Engineer: Which surface does this nanobody cover on its target, a response regulator from Chitinophagaceae?

Target: MNKILVVDDDLDILSLVKIMLTMNQFNVEAISRWEEIDTCMHHFKPDLVLLDVSLGDADGRDICKQMRRAEETADVPVILFSANAEMGKFINDCRAQAFIPKPFELSHLINTIKTYLN

Starting nanobody: QVQLVETGGGLVQAGGSLRLSCAASGNIFNIYYFGWFRQAPGKQRELVAAINDAEFTIYADSVKGRFTISRDNTKGSVYLQMNSLKPEDTAVYYCAAVIEGPSGATKMYWGRGTQVTVSS

Modelled complex:
């Protein structure tokens, strides 16, 4: 069962994604605070990270860049999601694999995740 | 636009049972998932159980074998049968509905919650 880490400070989005992914037989860890990412990466060792761009005083694009610099997380696929559709233009700059706009479709979220889990 | 109303909460002794009901009203024909979440004071809201439109179910490990989720698609209702209740099950229980709208965008609706208190 593939492990998905979801990071979003919107608790309703976390709950929605938790139910959708768990129902589709993923093992899901959902955190609302970007400061917990490093601990969760070591503890949970996700196969993919679904990462909100707007995380209070942090930016998911910067977090993705930092993951690429650390050997233990450099190859973990990252999908960014955001209510700002313009963020999809910048996924190559932070080396994210894909972008999902909010609001999103169930099938689009699931299919995008499956694309980057080999 | 969906409204969810939970009933069936209350005070129960450890080892006892409760049955929660949730009635959906409004545009109920596109409800893809129903879920029950719970939140104890000072704790993060957690998924307890969910059921899809084909009655496939999932449960949190802490409730497997004790809780049963079911749904009635004709009424737009979801139920949670809670047996062998423990004090750690004490929480506000929220009904949730996940809807895929005509545009395809997914949205979640929440009930107002019902208190479950399990005394030792």
């Amino acid at each position: 069962m593939n492990k998905i880490l979801v990071v979003d400070d919107d608790l309703d989005i976390l709950s929605l994604v938790k139910i959708m992914l768990t129902m589709n037989q993923f093992n899901v860890e959902a955190i609302s605070r970007w400061e917990e990412i490093d601990t969760c990466m070591h503890h949970f060792k996700p196969d993919l990270v679904l990462l909100d761009v707007s995380l209070g005083d942090a930016d998911g694009r910067d977090i993705c860049k930092q993951m690429r610099r650390a050997e233990e997380t450099a190859d973990v696929p990252v999908i960014l999601f955001s209510a700002n559709a313009e963020m999809g233009k910048f996924i190559n700059d932070c080396r994210a694999q894909a972008f999902i706009p909010k609001p999103f479709e169930l099938s689009h979220l699931i299919n995008t995740i499956k694309t980057y889990l080999n | 636009q969906v409204q969810l109303v939970e009933t069936g909460g209350g005070l129960v002794q450890a080892g006892g049972s409760l049955r929660l009901s949730c009635a959906a009203s409004g545009n109920i024909f596109n409800i893809y998932y129903f879920g029950w979440f719970r939140q104890a004071p000072g704790k993060q809201r957690e998924l307890v159980a969910a059921i899809n439109d084909a009655e496939f179910t999932i449960y949190a490990d802490s409730v497997k074998g004790r809780f049963t989720i079911s749904r009635d698609n004709t009424k737009g209702s979801v139920y949670l049968q809670m047996n062998s209740l423990k004090p750690e099950d004490t929480a506000v229980y929220y009904c949730a509905a996940v809807i895929e709208g005509p545009s395809g965008a997914t949205k979640m609706y929440w009930g107002r919650g019902t208190q479950v208190t399990v005394s030792s």

Analyst: Mainly a helical face bearing the target's Leu16, Ile19, Met20 and Met23, plus its neighbouring stretch from Pro103 to Leu106. Numbering runs sequentially along each chain, not by an antibody scheme. All structures and binding changes here are computed, not measured.

Engineer: Is a gain, a loss or no change predicted from V98I?

Analyst: A loss. In CDR3, valine and isoleucine both rest against the target's Leu16 and Ile19, but the binder's Tyr33 loses contact with target Met20. The extra methylene may disturb an already snug fit.

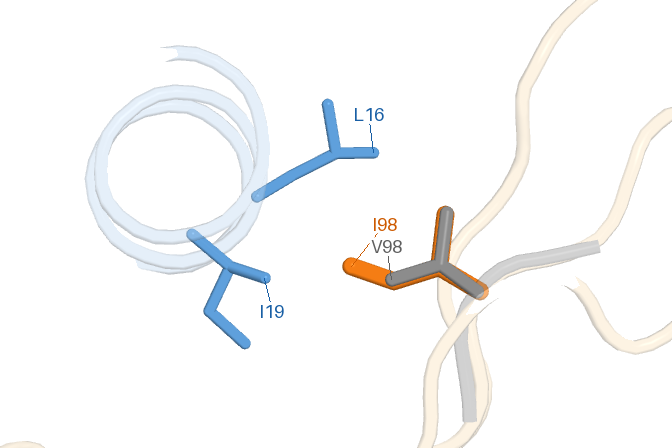
V98I beside target Leu16 and Ile19, with the old side chain gray, the new one orange and target residues blue. In every panel, a dashed line is a polar contact in that particular model; a bond that most other predictions lack is treated as absent in the text.

Engineer: How does Y32L with G35D look for binding?

Analyst: Very poor, by prediction. In CDR1, Tyr32 lies against target Leu106 and Gly35 grazes target Ile19; the variant has no reliable docked arrangement. A charge beside isoleucine could be costly, but the replacements aren't tested separately.

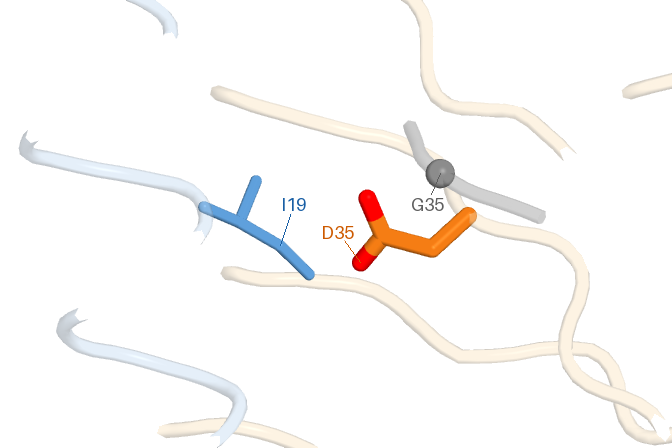
G35D near target Ile19.

Engineer: How does V98G with A105P stack up against the working design?

Analyst: Far behind in predicted binding. These CDR3 positions give up their hold on the target's Leu16, Ile19 and Pro103. The binder shifts, and its Thr106 loses a backbone hydrogen bond to target Phe104. Glycine may leave a cavity, or proline may bend the loop.

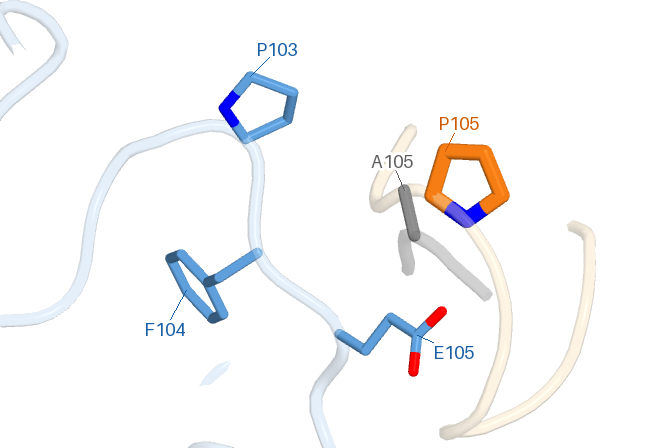
A105P with target Pro103, Phe104 and Glu105.

Engineer: Is A50R expected to keep, gain or lose binding?

Analyst: Likely to lose a great deal. Ala50 in CDR2 sits against target Ile19, and with arginine no dependable pose emerges. A long, charged side chain probably cannot fit against that hydrophobic surface.

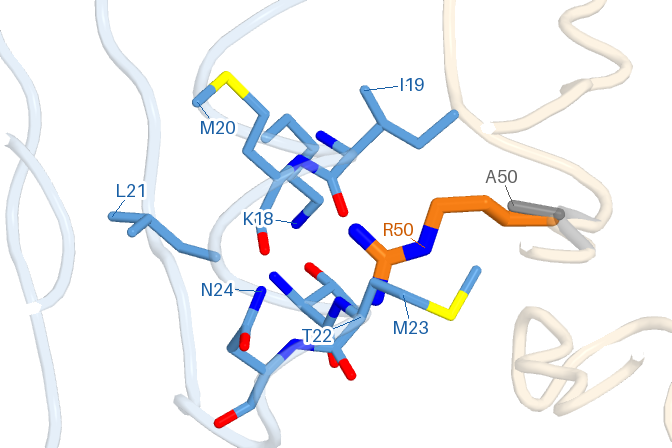
A50R laid onto the working design's pose, facing target Lys18 through Asn24.

Engineer: What is the predicted effect of Y33L with N52M?

Analyst: Decline, and a steep one. The binder's Tyr33 covers the target's Met20, Met23 and Leu106 and hydrogen-bonds to its Asn24, while Asn52 in CDR2 meets target Met23. The variant cannot be placed confidently. Losing the ring and hydroxyl is a plausible cause, though Met52 may contribute.

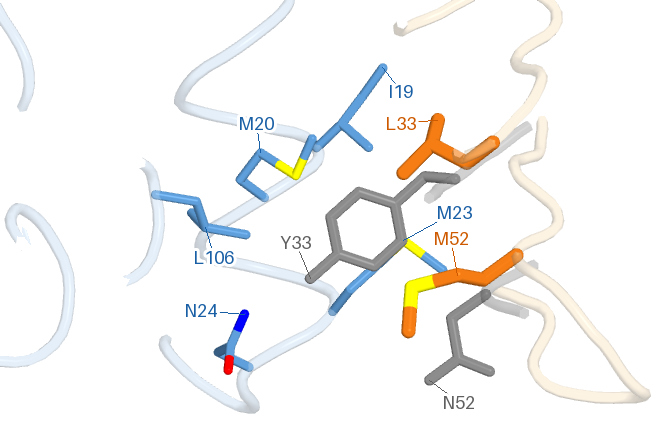
Y33L and N52M with target Ile19, Met20, Met23, Asn24 and Leu106.

Engineer: Gain, loss or no change from M108I?

Analyst: A predicted gain, so it joins the working design. Methionine at this CDR3 position touches the target's Ser15 and Leu16; isoleucine keeps both and adds its Asp12. The stiffer, branched side chain may sit more neatly on the helix.

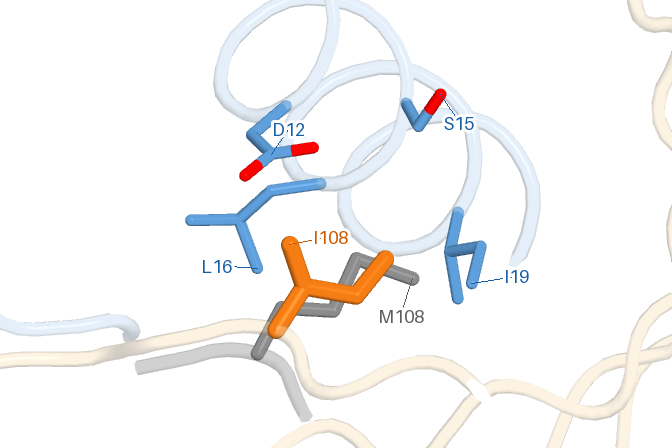
M108I with target Asp12, Ser15, Leu16 and Ile19.

Engineer: What is the outlook for N52D with I58K?

Analyst: Promising: modelled binding improves, and both carry forward. In CDR2, Asp52 meets target Met23 as asparagine does. Lys58 preserves isoleucine's contacts with the target's Thr22 and Met23 and adds a hydrogen bond to its Gln25. A greasy stem with a polar tip seems suited to this edge, though either replacement could be responsible.

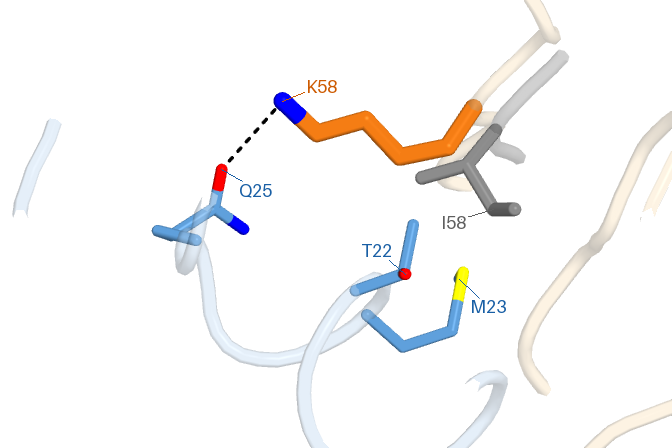
I58K with target Thr22, Met23 and Gln25.

Engineer: Where does A105G stand against the working design?

Analyst: Roughly level in the prediction, so alanine stays. Its methyl rests on target Pro103, whereas glycine only brushes the target's Pro103 and Phe104. That methyl apparently contributes little.

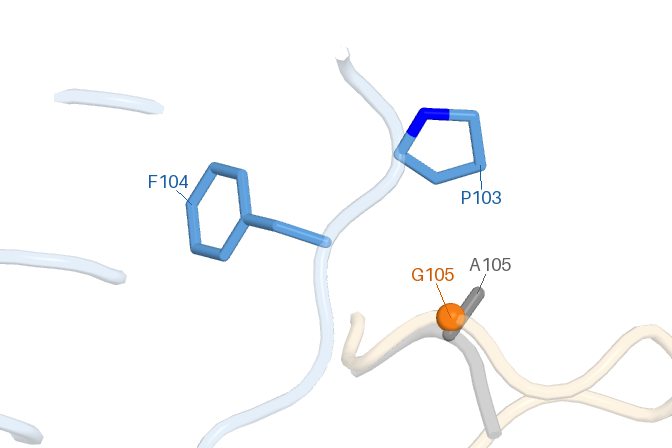
A105G beside target Pro103 and Phe104.

Engineer: Should I51G keep, gain or lose binding?

Analyst: It is expected to lose heavily. Ile51 in CDR2 hardly reaches target Met23, yet glycine leaves no trustworthy pose. The contacts don't explain this; isoleucine may support the nanobody's own fold.

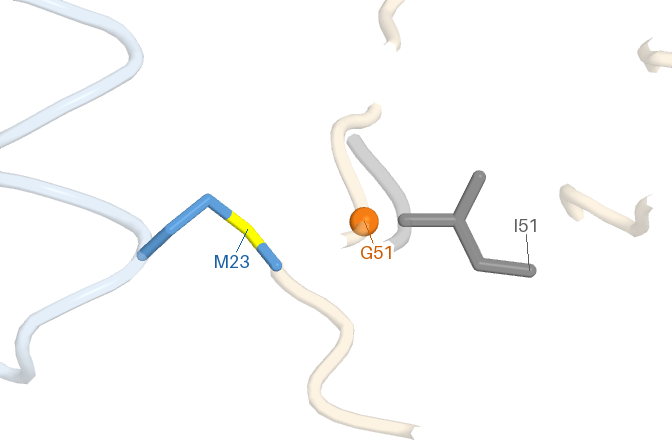
I51G laid onto the working design's pose, near target Met23.

Engineer: Briefly, what binding consequence is computed for G104Y?

Analyst: Essentially none, so glycine stays. The binder's Gly104 skims the target's Phe104 and Glu105. Tyrosine leans on that glutamate, and binder Thr106 picks up target Leu16, but added contact need not mean added affinity.

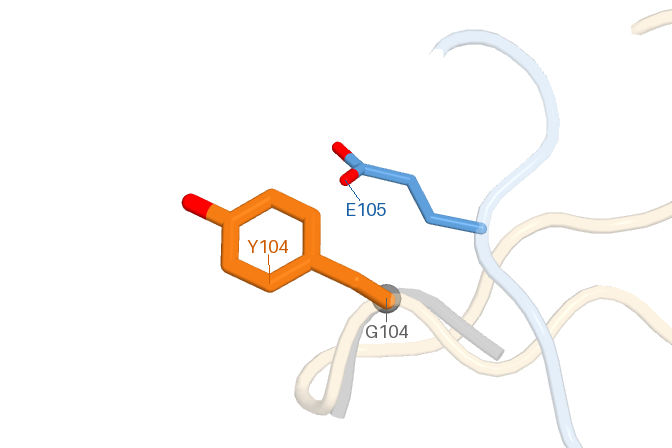
G104Y beside target Glu105.

Engineer: Does D52A with K58L bring a gain, a loss or no change?

Analyst: A predicted loss. Ala52 largely withdraws from target Met23. Leu58 retains the target's Thr22 and Met23 but cannot hydrogen-bond to its Gln25, which binder Phe56 also leaves. Binder Phe37 gains target Ile19, apparently without compensating. This suggests the polar pair helps, without showing which member matters.

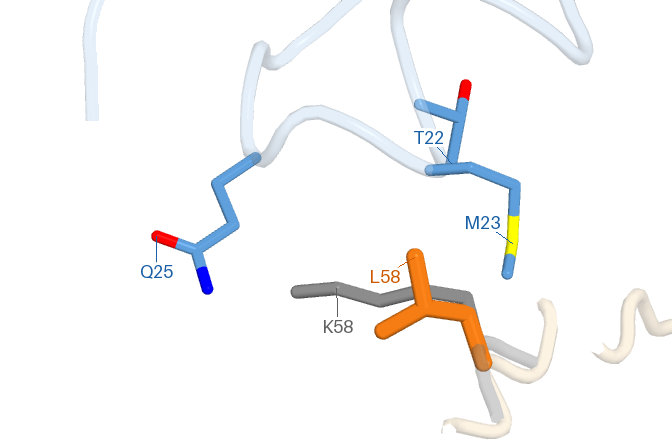
K58L with target Thr22, Met23 and Gln25.

Engineer: How do binding prospects look for Y33R with A50L?

Analyst: Poor; predicted binding deteriorates sharply. The binder's Tyr33 and Ala50 both press on the target's Ile19 and Met23, and the variant finds no convincing pose. Arginine would bring charge to a hydrophobic patch and leucine could crowd it; either might suffice.

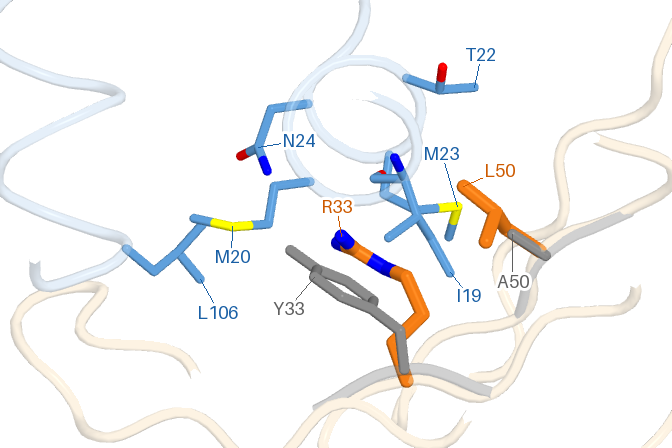
Y33R and A50L laid onto the working design's pose, with target Ile19, Met20, Met23, Asn24 and Leu106.

Engineer: How does I51Y with I108V compare with the working design?

Analyst: It is predicted to fall far behind, with no credible pose. Valine shortens the side chain covering the target's Asp12, Ser15 and Leu16. Tyrosine, like glycine earlier, might upset the fold around binder position 51, but the effects can't be separated.

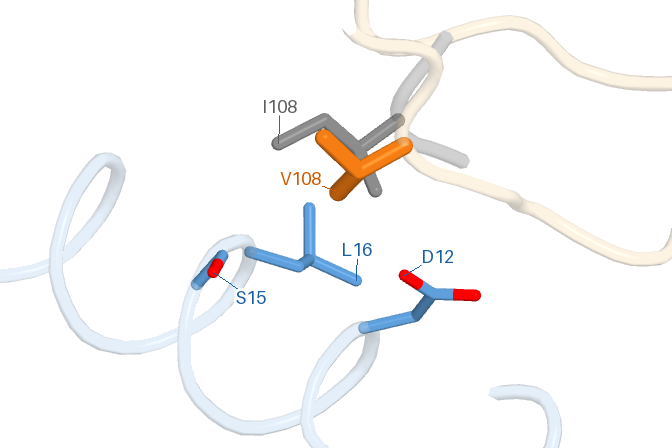
I108V with target Asp12, Ser15 and Leu16.

Engineer: Would N30S be expected to keep, gain or lose binding?

Analyst: Likely to keep it, and the working design is unchanged. Neither asparagine nor serine at this CDR1 position makes lasting contact with the target, which probably explains the indifference.

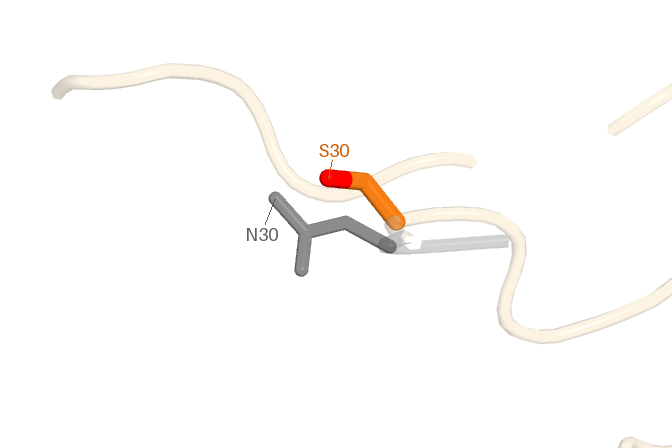
N30S, with no target residue close enough to draw.

Engineer: What change is predicted from Y32K with T106L?

Analyst: None to speak of, so neither is kept. Lys32 nearly loses target Leu106. At binder position 106, leucine keeps the backbone bond to target Phe104 and trades threonine's hydrogen bond to the backbone of target Leu106 for broader packing, including target Leu16. Binder Tyr33 and Ala50 each shed some contact while Phe37 gains, so effects may cancel.

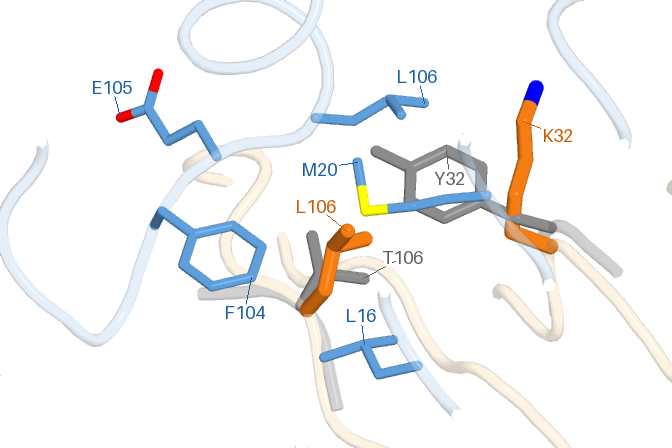
T106L and Y32K with target Leu16, Met20, Phe104, Glu105 and Leu106.

Engineer: Gain, loss or no change from Y32L with T106V?

Analyst: A predicted gain, and both are kept. Leu32 takes over tyrosine's contact with target Leu106. Val106 gives up threonine's hydroxyl but keeps the backbone bond to target Phe104, and nestles against the target's Leu16, Met20 and Phe104. Binder Phe56 also picks up target Met23. A nonpolar match for threonine's shape plausibly suits this pocket, though the credit can't be divided. Leu32 being tolerated here points to Asp35 as the earlier problem.

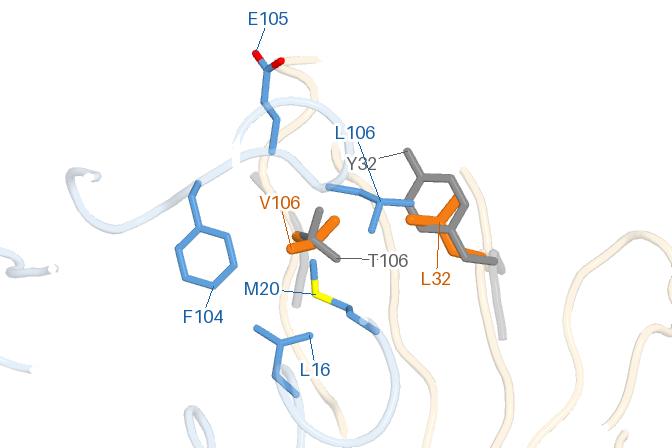
T106V and Y32L with target Leu16, Met20, Phe104, Glu105 and Leu106.

Engineer: Which design comes out best overall?

Analyst: This last one, carrying Y32L, N52D, I58K, T106V and M108I. Its predicted binding is far better than the starting design's, and its modelled interface is confident.

Final nanobody: QVQLVETGGGLVQAGGSLRLSCAASGNIFNILYFGWFRQAPGKQRELVAAIDDAEFTKYADSVKGRFTISRDNTKGSVYLQMNSLKPEDTAVYYCAAVIEGPSGAVKIYWGRGTQVTVSS

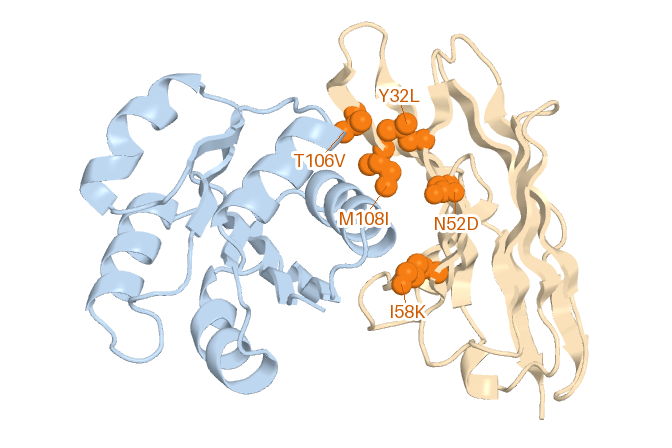
The final complex, with the target pale blue, the binder pale orange and side chains that differ from the start as orange spheres.

Engineer: What does this target want from a binder?

Analyst: The predictions favor closely fitted, mostly hydrophobic cover for its Leu16, Ile19, Met20 and Met23. On the binder, that means aromatic Tyr33, small Ala50, and compact, branched Val98, Val106 and Ile108, with Leu32 against target Leu106.

Around that core they favor hydrogen bonds: binder Tyr33 to target Asn24, Lys58 to target Gln25, framework Trp110 to target Asp12, and the backbone of Val106 to target Phe104. Asp52 is favored together with Lys58.

They argue against charge at binder positions 33, 35 and 50, extra bulk at 50, resizing Val98 and replacing Ile51, although several of these warnings rest on paired replacements. The replacements tried singly at binder positions 30, 104 and 105 make little predicted difference.